A tryptophan on a β-strand is the most distinctive residue of this site, which otherwise mixes nonpolar side chains with a few polar and acidic ones. The target is a TIGR02450 family Trp-rich protein from Betaproteobacteria, or possibly one domain of it, and the binder is a 120-residue nanobody.

Target sequence: MNPLNPKKLLLTKWTAVTPVAKQKHFLVSRVVQPDLPTDPIELVELEAVFSKATQIMPWRDLQDEGVWKQGWV

Starting nanobody: QLQLVESGGGLVQAGGSLRLSCTASGFSAYMGWFRQGPGKEREFVASISVRNGDTYYADSVKGRFTISRDNAKNTLYLQMNSLKSEDTAVYYCAAGPFLYSKDAEWWEYWGKGTRVTVSS

Structure prediction before any mutation:
């Protein structure tokens, strides 16, 4: 499990261990702000590097080392 | 191969409610609903993380539709309230590797759809 701080995820680089839609390199393009400032951060936006397509996922799912590796490897 | 089977579609009057179900034959990290109205492209409706229950909604349905999941039955639900004529569509259950992807190509598995008709 990757230890992560959601407040520091912006612009971090990620590799999908198994390519998704034939793409494996992603960038956190946005940390999705909760509606209330006291609510915890739940979601991030990832940009697929090649296609520029953006996706949303829970930041905690990046902690799964079987699915995600930190960096572009 | 993951199989998705929708049910619960039908004819309903504007202002009414309907609940769709989708039974999955296996595991996927994220499940959701898309819809395709007459003459329109397939569009995202709502999604849920199977592991932690986080949800994501299209703006056009936020506040009216609720996505939920029964993990024991491996079943996804879409509760649709305050239905409008523009909600008329074939609704598709989908599964994929992200909570939200605008483009349908990022969703790996699809059901065959269930038709919802909202009459005035």
């Amino acid at each position: 499990m990757n230890p992560l701080n959601p407040k520091k995820l912006l612009l971090t680089k990620w590799t999908a261990v198994t390519p998704v839609a034939k793409q494996k390199h992603f960038l956190v393009s946005r940390v999705v702000q909760p509606d209330l400032p006291t609510d915890p951060i739940e979601l991030v936006e990832l940009e697929a590097v090649f296609s520029k397509a953006t996706q949303i996922m829970p930041w905690r799912d990046l902690q799964d080392e079987g699915v995600w590796k930190q960096g572009w490897v | 191969q993951l199989q998705l089977v929708e049910s619960g579609g039908g004819l309903v009057q504007a202002g009414g409610s309907l609940r769709l179900s989708c039974t999955a034959s296996g595991f996927s990290a994220y499940m959701g609903w898309f819809r395709q109205g007459p003459g329109k492209e397939r569009e995202f409706v709502a999604s849920i993380s199977v592991r932690n229950g986080d949800t994501y909604y299209a703006d056009s349905v936020k506040g009216r539709f609720t996505i939920s999941r029964d993990n024991a039955k491996n079943t996804l639900y879409l509760q649709m309230n305050s239905l409008k004529s523009e909600d008329t569509a074939v609704y598709y259950c989908a599964a994929g590797p992200f909570l939200y992807s605008k483009d349908a190509e990022w969703w790996e598995y699809w059901g065959k759809g269930t038709r919802v008709t909202v009459s005035s």

Numbering is sequential along each chain and follows no antibody scheme. All structures and effects on binding are computed, not measured, and reflect how a prediction judges the interface. Each mutant is compared with the working design, the best sequence so far.

We begin with Phe98Met. The binder's Phe98 rests against target Val20, Phe26, Gln55, Met57 and that tryptophan, Trp68. In the prediction, the mutation appears to compromise binding severely. No reliable pose emerges, and one reading is that a flexible chain cannot replace a flat ring among these neighbours.

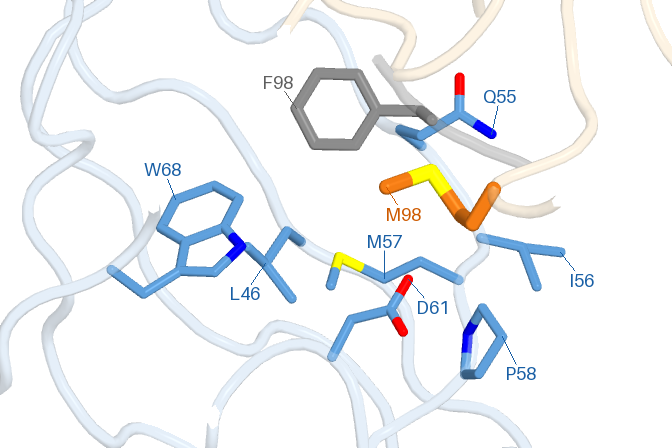
Phe98Met near target Gln55, Met57 and Trp68, with the old side chain gray, the new one orange and target residues blue. Each close-up shows one of several predicted models, with close polar atoms joined by dashes; the discussion ignores those that don't recur across predictions.

Leu99Tyr alters a leucine that touches target Leu43 and Pro58 and shares a backbone hydrogen bond with Ile56. Against the working design, the mutant is predicted to bind far more weakly. Its placement is uncertain; tyrosine may be too bulky to let the backbones pair.

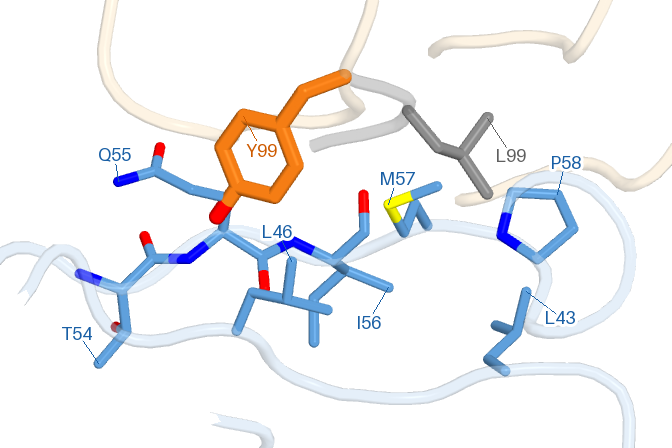
Leu99Tyr, laid onto the working design's pose, near target Leu43, Ile56 and Pro58.

Trp106Arg replaces a ring system that spans target Val20, Ala21, Gln23, Phe26, Ala48, Ala53 and Gln55. This mutant is expected to bind much worse. It cannot be placed with confidence, plausibly because a slender, charged side chain covers this largely nonpolar patch poorly.

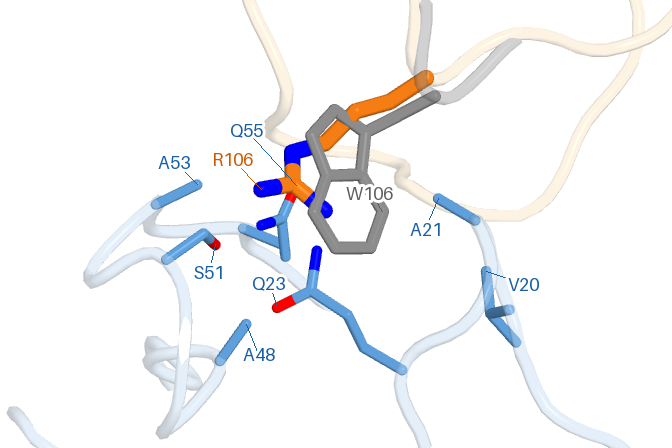
Trp106Arg, overlaid on the working design's pose, among target Val20, Ala21, Ala48 and Ala53.

Leu99Arg puts a charge where leucine meets target Leu43 and Pro58. Predicted affinity falls steeply, and the complex is left ill defined. Taken with the tyrosine mutant, this suggests a preference for a compact, nonpolar side chain.

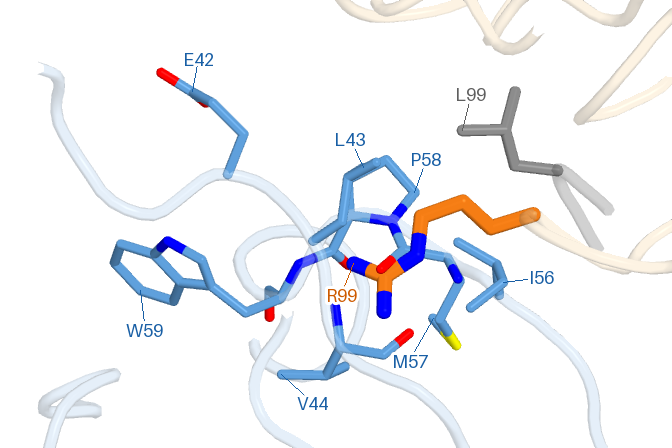
Leu99Arg, superimposed on the working design's pose, beside target Glu42, Leu43 and Pro58.

Tyr100Asn changes a residue that both lies against target Ile56 and hydrogen-bonds to it, backbone to backbone. The mutation appears to damage computed binding badly. No trustworthy pose remains. Asparagine has the same backbone groups, so the loss probably traces to the side chain.

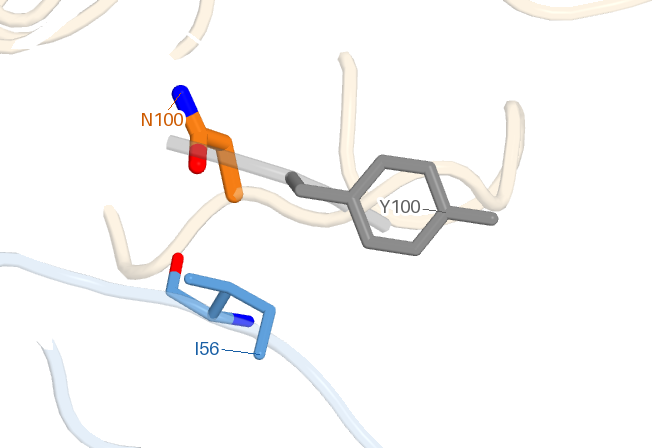
Tyr100Asn, laid onto the working design's pose, next to target Ile56.

Phe98Ile swaps the ring beside target Phe26, Met57 and Trp68 for a branched hydrocarbon. The mutant is modelled as a far weaker binder, with no settled position on the target. Hydrophobic character alone seems insufficient here.

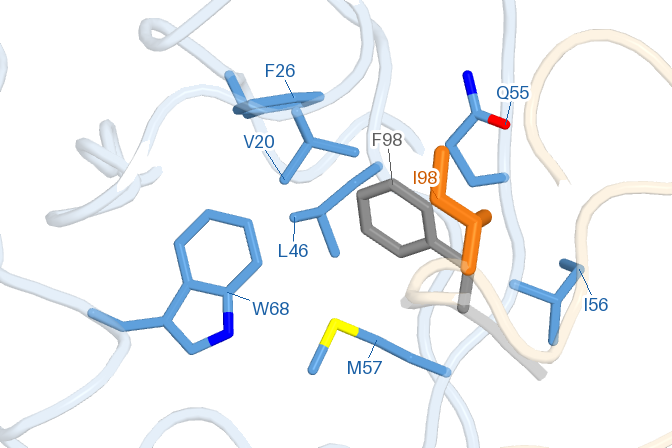
Phe98Ile, overlaid on the working design's pose, with target Phe26, Met57 and Trp68.

Phe98Trp offers those same target residues a larger aromatic group. Relative to the working design, it is predicted to bind much worse. Its contacts cannot be read reliably, but the double ring may exceed the room available.

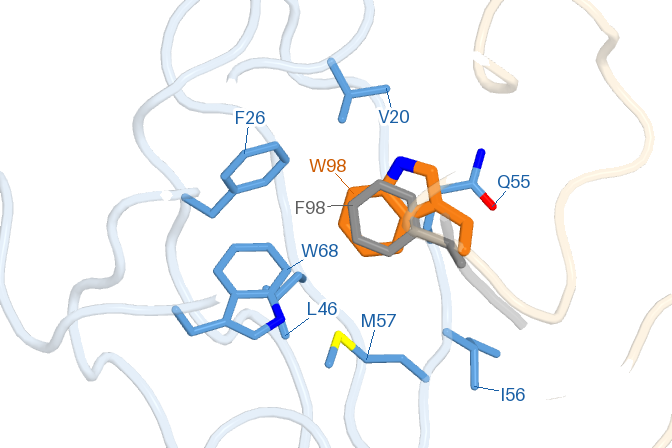
Phe98Trp among target Val20, Phe26, Met57 and Trp68.

Phe98Arg brings a cation to the spot where phenylalanine meets the rings of target Phe26 and Trp68. Computed affinity drops sharply, and no dependable pose results. Arginine can stack on aromatic rings, but here that probably fails to repay the cost of burying its charge.

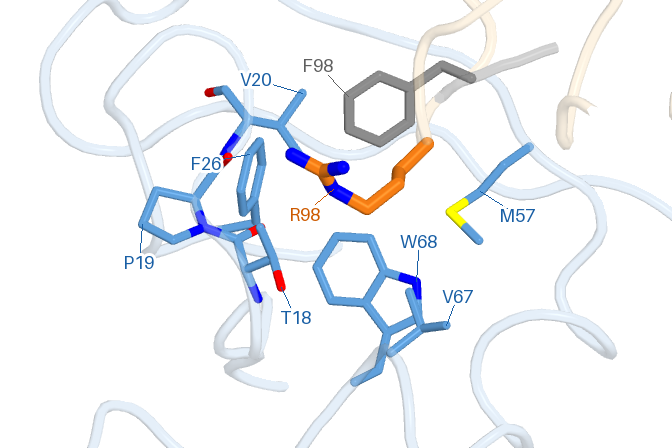
Phe98Arg, superimposed on the working design's pose, near target Val20, Phe26 and Trp68.

Pro97His changes a proline that leans on target Val20. The prediction appears neutral, and the working design keeps proline. Histidine still touches Val20, although the binder's Phe98 loses its own contact with that residue. Proline's rigid ring is apparently not essential.

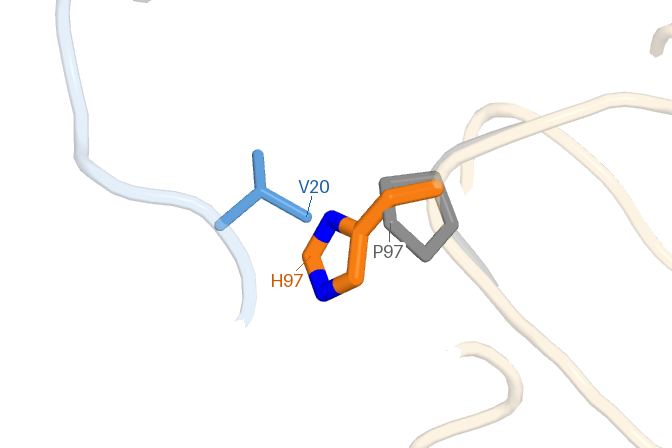
Pro97His beside target Val20.

Tyr30Lys removes a tyrosine that sits against target Pro58 and hydrogen-bonds to Asp61, on a helix. The mutant is predicted to bind far more weakly, and its docking is uncertain. Lysine could in principle pair with the aspartate, but it probably cannot reproduce the fit of a ring against proline.

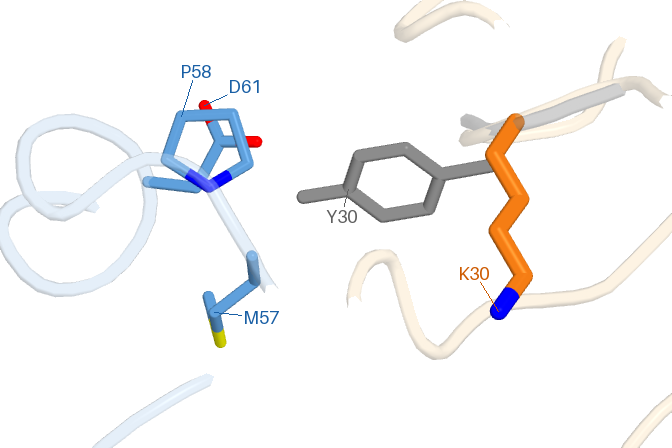
Tyr30Lys, laid onto the working design's pose, near target Pro58 and Asp61.

Tyr100His sets a smaller, more polar ring where tyrosine covers target Ile56. It is expected to bind much worse than the working design. No clear arrangement emerges, and the result suggests that merely having a ring is not enough.

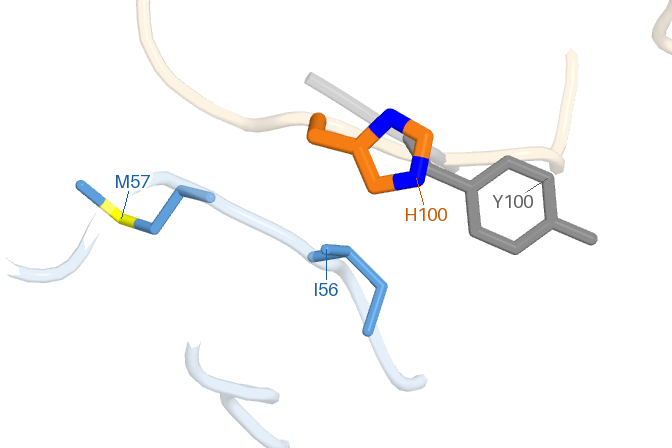
Tyr100His, overlaid on the working design's pose, by target Ile56 and Met57.

Tyr56Val shortens the binder's Tyr56, which also touches the target's Ile56. Predicted affinity falls, though less drastically than with Tyr100His. The pose is unreliable; valine may simply be too short to reach its partner.

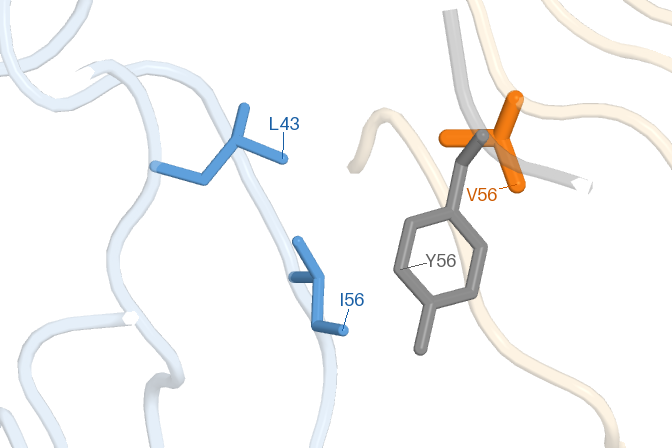
The binder's Tyr56Val near target Leu43 and Ile56.

Pro97Leu returns to the proline beside target Val20. In the model, it appears to compromise binding heavily, leaving no well-defined complex. Since histidine is tolerated here, neither added size nor loss of proline is a sufficient reason, and the contacts do not explain the difference.

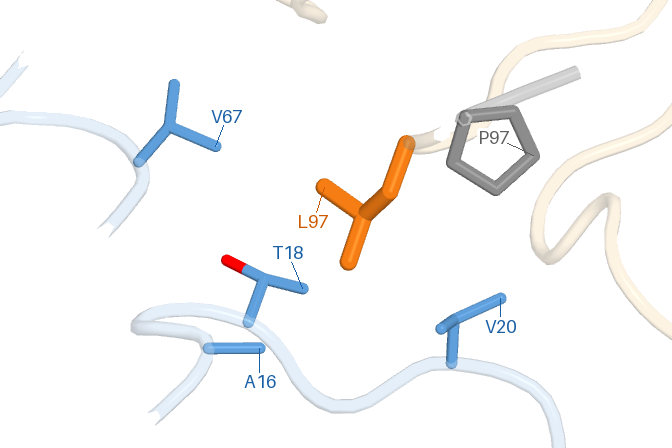
Pro97Leu near target Thr18, Val20 and Val67.

Tyr100Val trades the ring lying on target Ile56 for a small, branched side chain. The mutant is computed to bind more weakly, again without a secure pose. The loss is milder than with asparagine or histidine, perhaps because valine is nonpolar and suits an extended backbone.

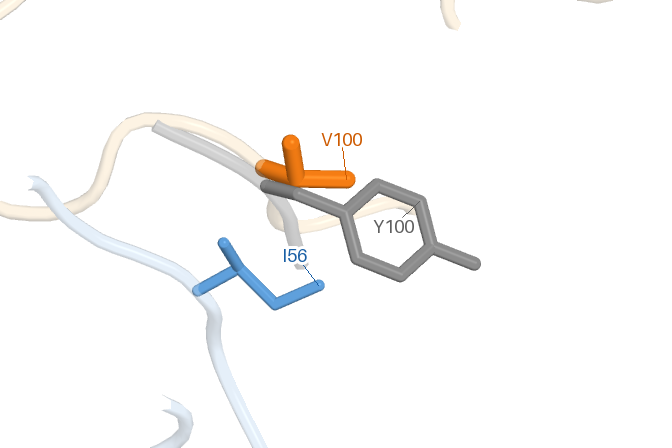
Tyr100Val next to target Ile56.

Asn52Ser, made like every mutant so far on the starting sequence, changes a residue that only grazes target Pro58 and Asp61. It is predicted to bind better, and it becomes the working design. Serine makes the same marginal approach, so the contacts do not account for the gain.

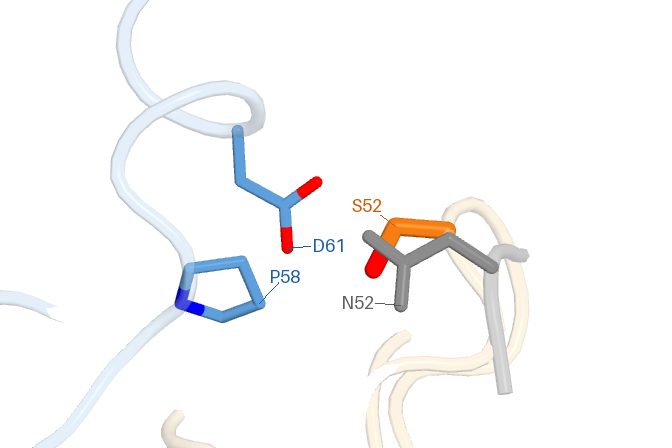
Asn52Ser near target Pro58 and Asp61.

Asp54Ser alters an aspartate that rests on target Pro58, close to the negative charge of Glu42. Predicted affinity rises, and the mutation joins Asn52Ser in the working design. Serine keeps the Pro58 contact, so the likely benefit is relief of repulsion between the carboxylates.

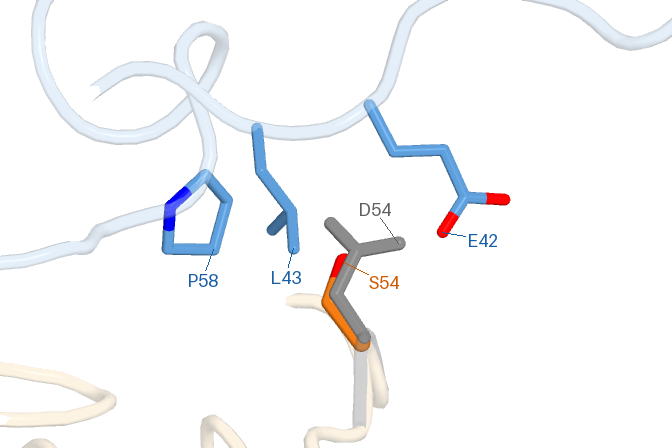
Asp54Ser beside target Glu42, Leu43 and Pro58.

Ser54Gln lengthens that serine, whose contact is with target Pro58. The computed effect appears neutral, so serine stays. Glutamine reaches Glu42 and Leu43 as well as Pro58, but the cost of ordering a flexible chain may cancel the extra contact.

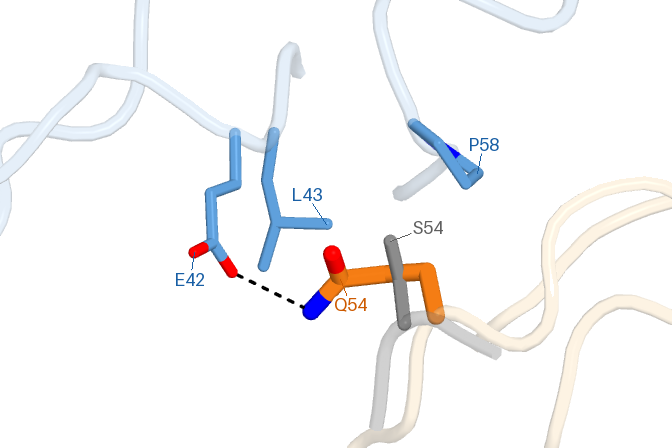
Ser54Gln with target Glu42, Leu43 and Pro58.

Ser54Pro places a cyclic residue where serine meets target Pro58. The mutant is predicted to bind more tightly than the working design and takes its place. Proline touches the same partner, so contacts alone give no reason; it may hold the binder's loop in a suitable shape while remaining uncharged.

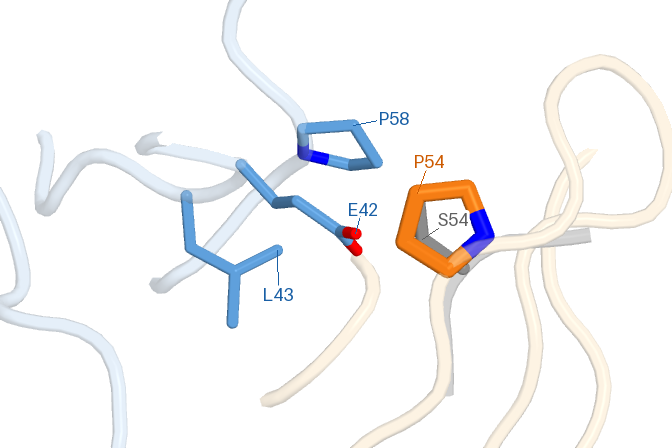
Ser54Pro near target Glu42, Leu43 and Pro58.

The best design of the series is Asn52Ser/Asp54Pro, whose predicted binding is far better than that of the start.

Final sequence: QLQLVESGGGLVQAGGSLRLSCTASGFSAYMGWFRQGPGKEREFVASISVRSGPTYYADSVKGRFTISRDNAKNTLYLQMNSLKSEDTAVYYCAAGPFLYSKDAEWWEYWGKGTRVTVSS

Its interface is modelled with moderate confidence. The binder's Ser49 and Ser52 now hydrogen-bond to target Asp61, and its Arg51 forms a salt bridge with target Asp64, although no mutant isolates the worth of these bonds. The original packing largely persists, with binder Tyr56 also reaching target Leu43 and binder Trp106 no longer touching target Ala48.

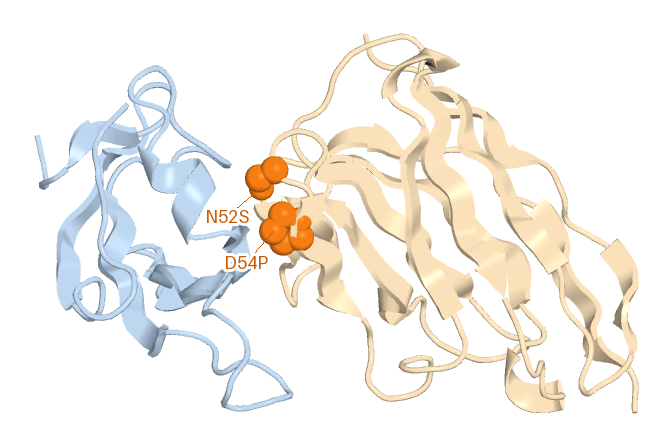
The whole final complex, with the target pale blue, the binder pale orange and the Asn52Ser/Asp54Pro side chains as orange spheres.

What, then, does this target want? The predictions favor a binder loop that pairs its backbone with target Ile56 and surrounds that pairing with well-fitted, largely nonpolar side chains. On the binder, this means phenylalanine at 98 against the target's Phe26, Met57 and Trp68, leucine at 99 against its Leu43 and Pro58, and tryptophan at 106 across its alanine-rich patch. Tyrosines are preferred at binder positions 56 and 100, over target Ile56, and at 30, beside target Pro58 and Asp61.

Nearby, the predictions favor serine at binder position 52 and an uncharged residue at 54, with proline the best of those tried. Position 97 accepts proline or histidine, but not leucine. They disfavor a negative charge near target Glu42, a positive charge in place of the packing residues at binder positions 30, 98, 99 and 106, and every tested change of shape at 98, even to another hydrophobic side chain.